Side-chain substitutions in an antibody Fv against 3-hydroxybutyryl-CoA dehydrogenase

The starting design is an antibody Fv modelled against a largely helical surface of 3-hydroxybutyryl-CoA dehydrogenase from Gammaproteobacteria, with both its heavy chain (HC) and light chain (LC) in contact. All structures and binding effects here are computed rather than measured, and may be mistaken.

Target sequence: MYFLTSPLNAADLEKCAGIEYTADTMMTFHQMGSDVEKAKDTYAKLFKEKSEIFNKIVDEAKNSPVYADEKEAENAIENFKSKWKKYCLEHNID

Starting design: VH: QVQLVQSGAEVKKPGASVKVSCKAFGYTFAKYYIHWVRQAPGQGLEWVGWILPLYHITNYAQKFQGRVTMTRDTSISTAYMELSRLRSDDTAVYYCARLENGKLGFDIWGQGTMVTVSS VL: DIQMTQSPSSVSASVGDRVTIACRASESGDKVLNWYQQRPGKAPQLLIYARSRLQSGVPSRFSGSGSGTDFTLTINSLQPEDFATYYCQQEGNFRWTFGGGTKLEIK

Backbone model:
Amino acid sequence: MYFLTSPLNAADLEKCAGIEYTADTMMTFHQMGSDVEKAKDTYAKLFKEKSEIFNKIVDEAKNSPVYADEKEAENAIENFKSKWKKYCLEHNID
Amino acid sequence: QVQLVQSGAEVKKPGASVKVSCKAFGYTFAKYYIHWVRQAPGQGLEWVGWILPLYHITNYAQKFQGRVTMTRDTSISTAYMELSRLRSDDTAVYYCARLENGKLGFDIWGQGTMVTVSS
Amino acid sequence: DIQMTQSPSSVSASVGDRVTIACRASESGDKVLNWYQQRPGKAPQLLIYARSRLQSGVPSRFSGSGSGTDFTLTINSLQPEDFATYYCQQEGNFRWTFGGGTKLEIK
């Protein structure tokens, strides 16, 4: 019996857990009315090499609709989180 | 059982440094912001800063910029706060707390670490 | 950093009373406005988040309201376990600030 491809291992999932949480947090701040653009300055100062992916997360969150309805906001957060987790796993981001 | 367990009480002289630890249990440590909050005896809560452990990204209150350093060791699920050039008005209980992302509130707190600065 | 002013700094009340605690931010605020309860000798506990949403396990006699720079915590029908210190907290520019606290004492 052959395995056609290796499944995702625990190390890959852990690498992307931080991206997932960051996406979740930035979208949650955005839905609550915070100016998420300002997070870029903190991240750029401290982590230039990794700030590119963070800046993309912030930009996409900022440009997303803000929902008055709580369930719609929760769905937006979950979808954004899942999208960035998937992106991370597909692009093998460190 | 999600919890944060802090290091024990410290007694320091003015001018020294102190490093307080905060060990996480029951969740994925690296992906949650850890905040540090202090409380001088008989006083209110004062936010010191946060760290996101996965990226080693920090943000400090202006009052503490230049004196505080937040670090972590993800292999043992532990965050650290170091405060340098201690003075008597740094005497306080220091708490770590986890930011819960869906609520943007501090849902889990450590038990606190008393730091006493005296000559 | 945003400054948060709480009033009153202390209040005396009896079991069964209704108490309102005010919190004012120096800048028009985000929706990220939290309330914490701290009993003597204990770490704070999250009580209300997002201005008005109760943390799990918090009794319905607690409520939060407000917008802009002015926020309130209301406790209806005080119970013995409610005598504690209460703190508001706001986030602005990914920096966090607590109010000065309000001590709720037995009359």

Residues are numbered sequentially along each chain, not by an antibody scheme. Binder residues carry HC or LC, and unprefixed residues belong to the target.

The first two HC loops cover target G18, Y21 and the helix from T42 to F47, where HC Y33 hydrogen-bonds to Y43. HC L104 and LC F94 meet at target F29. Polar contacts join LC E91 to S34, LC N93 to K38 and LC R53 to E70. Each round modifies the reference, the best design so far, and is judged against it.

Round 1 combines HC A30I, HC K31V, HC L54F and HC H56D, and predicted affinity increases greatly. HC V31 and HC F54 lie against Y21 and G18 respectively, as their predecessors do, while HC 30 still has no steady partner. HC 56 trades a glancing contact with F47 for a salt bridge and backbone hydrogen bond to K45. No single substitution can be credited, and all four enter the reference.

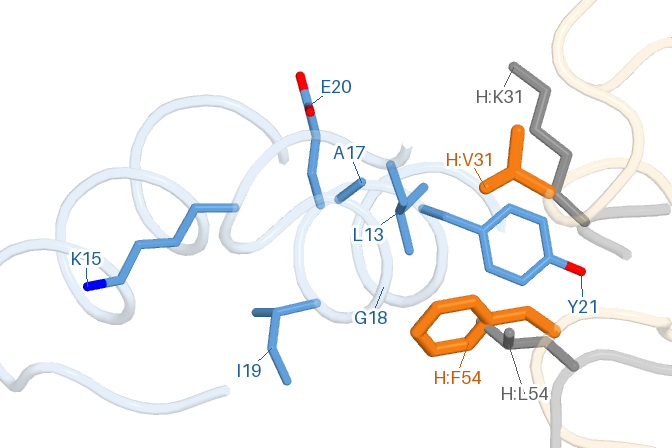
HC K31V and HC L54F near target G18 and Y21, with old side chains gray, new ones orange and target residues blue. Throughout, dashed lines are the polar contacts of just the one model drawn; a bond that most other predictions lack is treated as absent in the text.

In round 2, LC Y49Q underperforms in silico and is dropped. Neither residue at this framework position contacts the target steadily, so the contacts do not explain the loss.

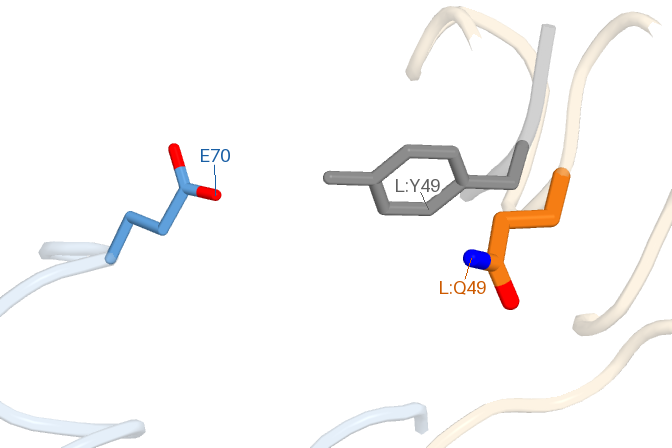
LC Y49Q with target E70.

Round 3 makes HC G102L, which is predicted to be helpful and joins the reference. Glycine only grazes T28 and M32, whereas leucine rests on T28, plausibly burying more nonpolar surface. The pose also shifts, bringing HC Y33 onto F29 and both HC F54 and HC Y55 onto Y21. These aromatic contacts may share in the gain.

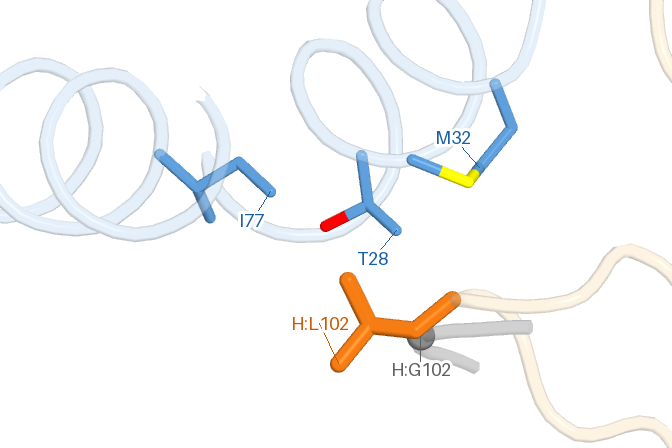
HC G102L near target T28, M32 and I77, with the old binder laid onto the new pose.

HC I57M, in round 4, is predicted to be harmless but no real improvement, so isoleucine stays. Both side chains lie against Y43 and L46, suggesting that this patch accepts either hydrophobic shape.

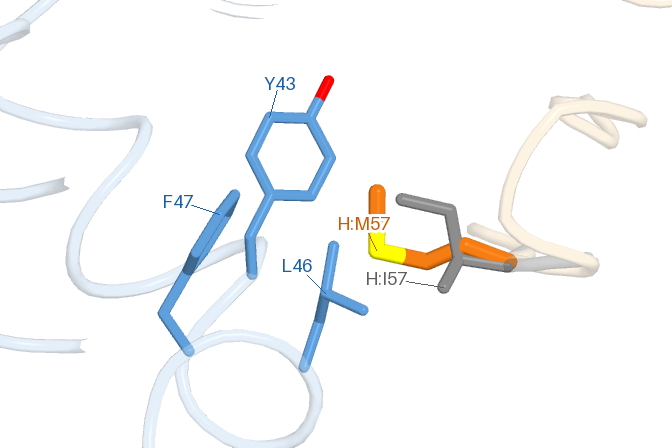
HC I57M beside target Y43, L46 and F47.

With LC F94V in round 5, predicted affinity decreases sharply. Phenylalanine spans F29, K38 and A39, but valine reaches only T42, and the pose moves. The short side chain probably cannot fill the space left by the ring.

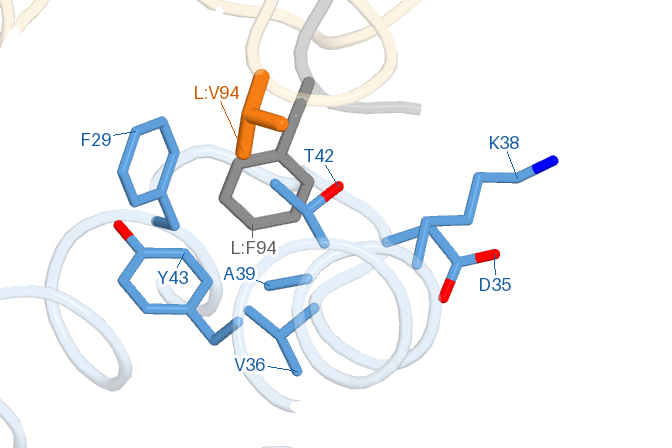
LC F94V among target F29, K38, A39 and T42.

Round 6 tries LC F94L, which also underperforms by a wide margin in silico. Leucine keeps F29 and A39, loses K38 and adds T42 and Y43. Hydrophobic contact alone seems insufficient, and the flat shape of the ring may matter.

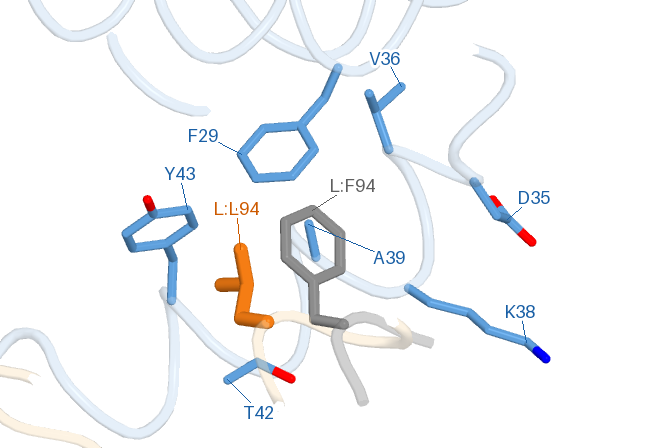
LC F94L among target F29, A39, T42 and Y43.

The LC F94Y variant of round 7 is far less likely to bind, by the model. Tyrosine retains the partners of phenylalanine and adds M26, but the aromatic contacts gained in round 3 disappear. Its hydroxyl may be costly to bury or to make room for. The reference keeps LC F94.

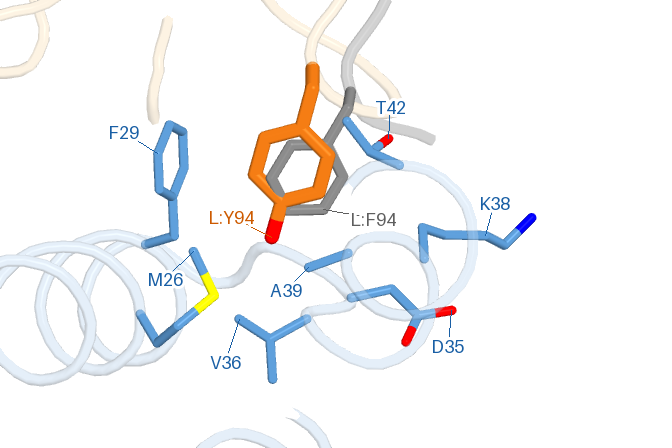
LC F94Y among target M26, F29, K38 and A39.

Round 8 introduces HC N101Y, which is predicted to be very harmful. Asparagine sits against T28 and F29, while tyrosine lies along Y21, D24 and T25 in a shifted pose. HC V31 loses its backbone hydrogen bond to Y21, and HC L52 also leaves that residue. The larger side chain seems to displace useful contacts, and it is not kept.

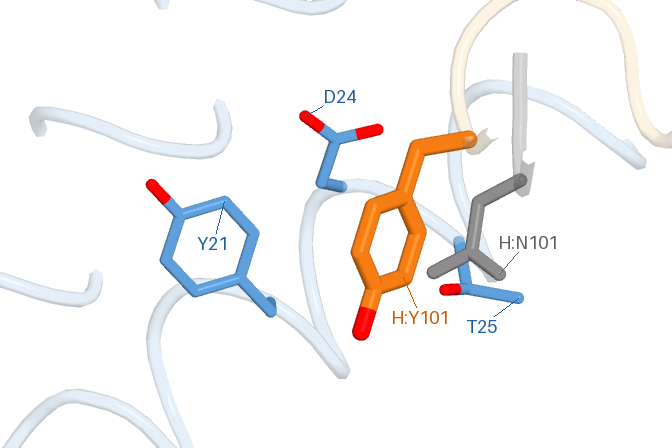
HC N101Y near target Y21, D24 and T25, with the old binder laid onto the new pose.

In round 9, HC F54E decreases predicted affinity steeply. Phenylalanine covers G18 and Y21, but the variant cannot be placed reliably on the target, so its contacts are unknown. A carboxylate is presumably a poor match for this nonpolar surface.

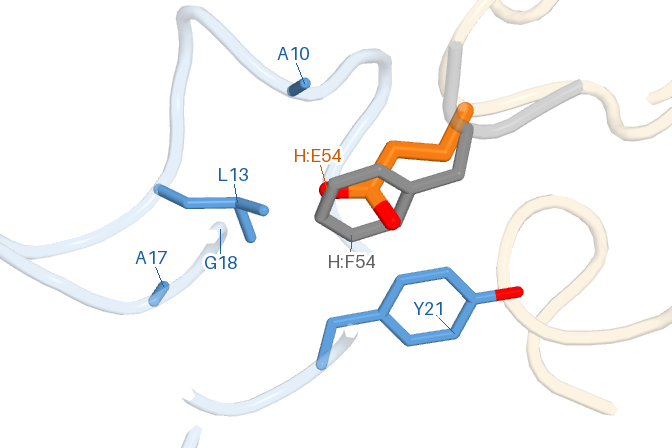
HC F54E near target A17, G18 and Y21, with the variant laid onto the earlier pose.

Round 10 tests HC F54Y, which underperforms in silico, though less severely. The ring keeps G18 but exchanges Y21 for A17 as the pose shifts, and HC Y55 loses its hydrogen bond to T22. Together with round 9, this suggests a preference for a wholly nonpolar side chain, and HC F54 stays.

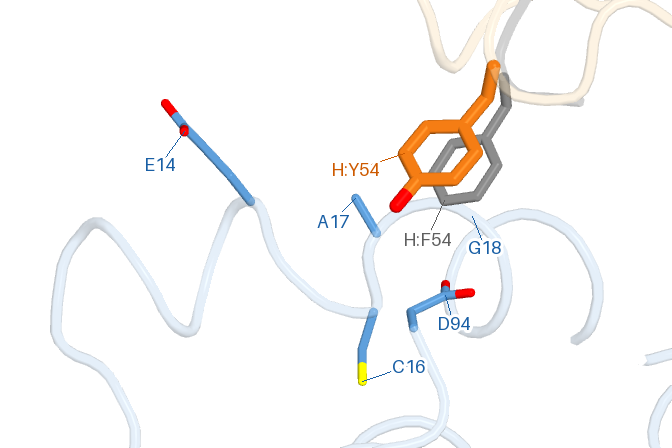
HC F54Y near target A17 and G18, with the old binder laid onto the new pose.

HC I30T, in round 11, is predicted to be harmful and is set aside. Isoleucine only brushes N9 and Y21, and threonine has no lasting contact. Such light contacts offer little explanation.

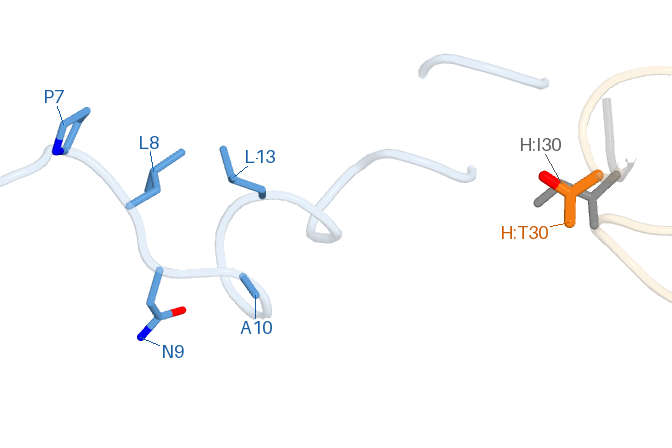
HC I30T beside target P7, L8 and N9.

Round 12 makes HC I57K, and the model finds the variant much less likely to bind. No dependable pose emerges to compare with that of isoleucine on Y43 and L46. Since the similarly long methionine is tolerated, charge is a likelier cause than length. Isoleucine is retained.

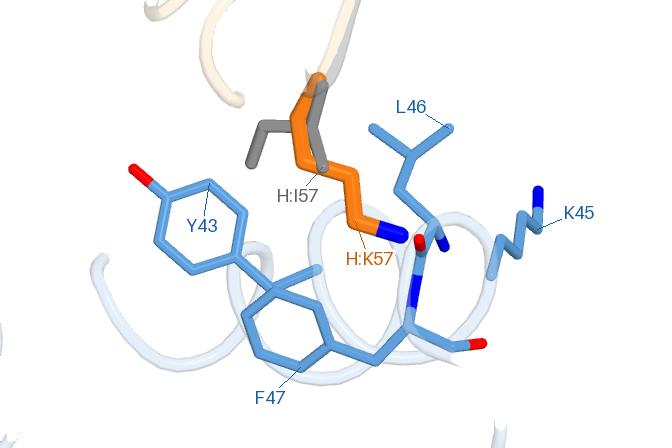
HC I57K near target Y43, K45 and L46, with the variant laid onto the earlier pose.

Round 13 combines HC Y27F, HC Y33W, HC Y55F and HC I57P, and predicted affinity decreases greatly. HC 27 has no steady contact before or after. In the altered pose, HC W33 touches M26 and F29 but lacks the hydrogen bond to Y43. HC F55 keeps F47 and adds K50, but loses Y21 and the hydrogen bonds to G18 and T22, while HC P57 exchanges Y43 for F47. The loss cannot be assigned to one substitution, and the set is discarded.

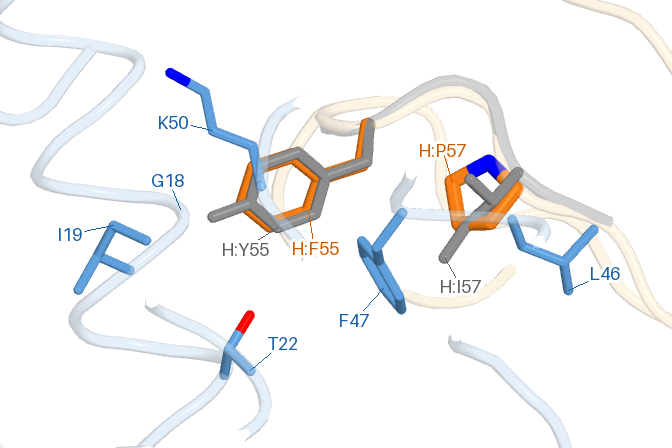
HC Y55F and HC I57P near target L46, F47 and K50, with the old binder laid onto the new pose.

In round 14, HC F54Q, HC Y55F, LC E91T and LC F94Y together underperform heavily in silico, and the reference stands. HC Q54 leaves G18 and Y21 for the backbone of E14, and HC F55 touches G18 and F47 without the former hydrogen bonds. LC T91 loses the bond to S34, while LC Y94 trades K38 for M26 and Y43. LC F94Y is predicted to be very harmful alone, but the shares here cannot be separated.

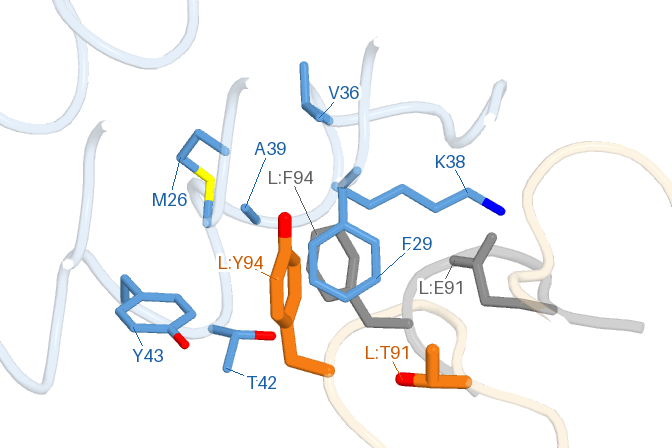
LC F94Y and LC E91T near target M26, F29, A39 and Y43.

Round 15 introduces HC L99Y, which is predicted to be strongly harmful and is not adopted. Leucine sits against F29, whereas tyrosine scarcely meets it despite being larger. The aromatic contacts of round 3 are also lost, suggesting that the ring fits poorly here.

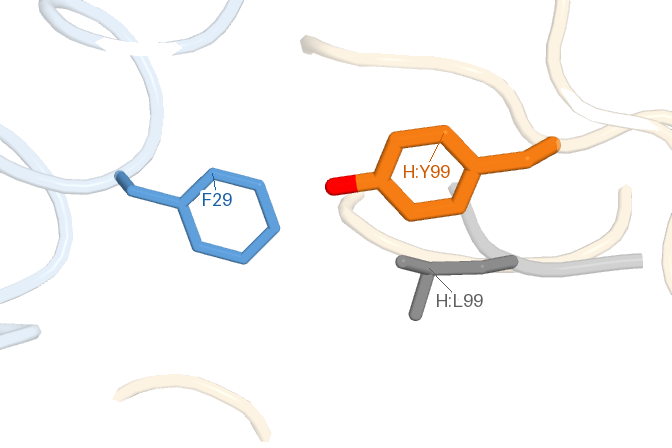
HC L99Y with target F29.

With LC R53F in round 16, the design is far less likely to bind, by the model, so arginine remains. In the reference it hydrogen-bonds to the backbone of A68. Phenylalanine merely leans on E70, and probably suffers from offering neither a donor nor a positive charge beside that acid.

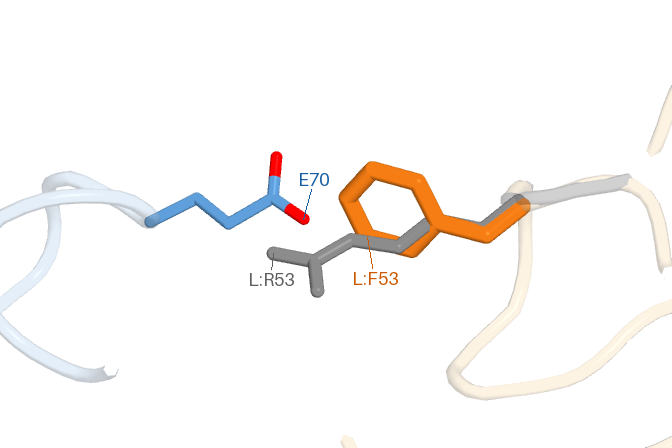
LC R53F beside target E70, with the old binder laid onto the new pose.

Round 17 makes HC Y55F alone, and predicted affinity increases. Removing the hydroxyl gives up hydrogen bonds to T22 and the backbone of G18. The residue keeps Y21 and F47, settles against L8, N9, L13 and G18, and forms a main-chain hydrogen bond with A10. This closer fit to the target loop appears to outweigh the lost bonds, and the variant becomes the reference. The same substitution is present in rounds 13 and 14, showing how a combination can hide a favorable change.

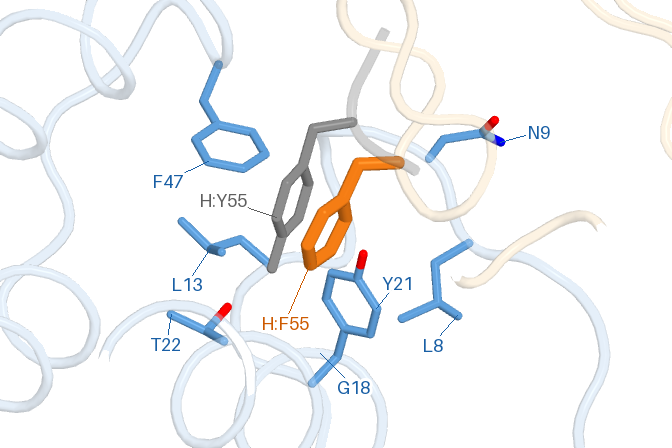
HC Y55F among target L8, N9, L13, G18, Y21 and F47.

In round 18, LC R53Y greatly underperforms in silico and is rejected. Arginine forms a salt bridge with E70 in the current reference, whereas tyrosine only rests against it, and the pose shifts. Both aromatic replacements thus point to a need for the charge or hydrogen bonding of arginine.

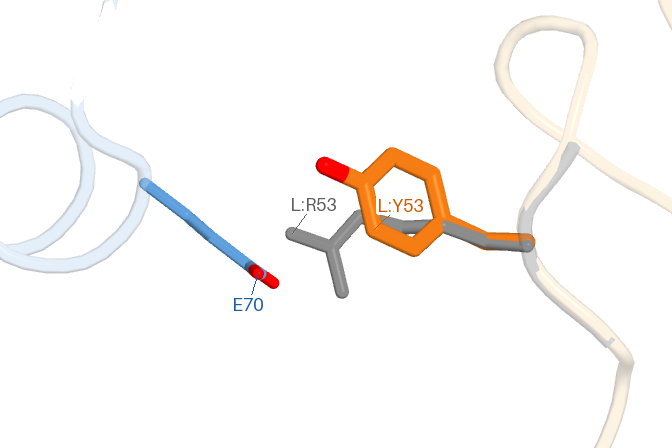
LC R53Y beside target E70, with the old binder laid onto the new pose.

The best design overall is that of round 17, with far higher predicted affinity than the start and a confidently modelled interface. It carries HC A30I, HC K31V, HC L54F, HC Y55F, HC H56D and HC G102L, with the LC unchanged.

Final design: VH: QVQLVQSGAEVKKPGASVKVSCKAFGYTFIVYYIHWVRQAPGQGLEWVGWILPFFDITNYAQKFQGRVTMTRDTSISTAYMELSRLRSDDTAVYYCARLENLKLGFDIWGQGTMVTVSS VL: DIQMTQSPSSVSASVGDRVTIACRASESGDKVLNWYQQRPGKAPQLLIYARSRLQSGVPSRFSGSGSGTDFTLTINSLQPEDFATYYCQQEGNFRWTFGGGTKLEIK

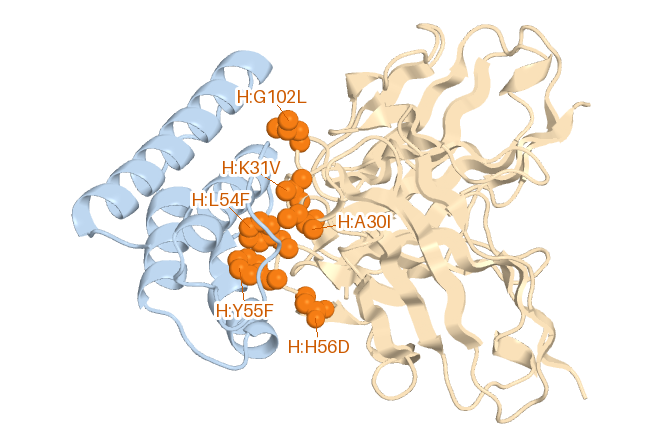
The whole final complex, with the target pale blue, the binder pale orange and side chains that differ from the start as orange spheres.

Against this target, the predictions favor closely fitted nonpolar side chains on two patches. Around Y21 and the loop from P7 to L13, they favor phenylalanine at HC 54 and HC 55 and isoleucine over threonine at HC 30, with isoleucine or methionine at HC 57 covering nearby Y43 and L46. Around T28 and F29, they favor phenylalanine at LC 94, leucine at HC 99 and HC 102, and the compact asparagine at HC 101. Beside E70, they favor arginine at LC 53. The hydrogen bonds from HC Y33 to Y43 and LC E91 to S34 persist in the best design, though neither position is tested alone.

The predictions disfavor charge at HC 54 or HC 57, smaller aliphatic residues at LC 94, bulky tyrosine at HC 99 or HC 101, aromatic rings at LC 53 and glutamine at LC 49. Even a hydroxyl matters: at HC 54, HC 55 and LC 94, phenylalanine outperforms tyrosine in silico.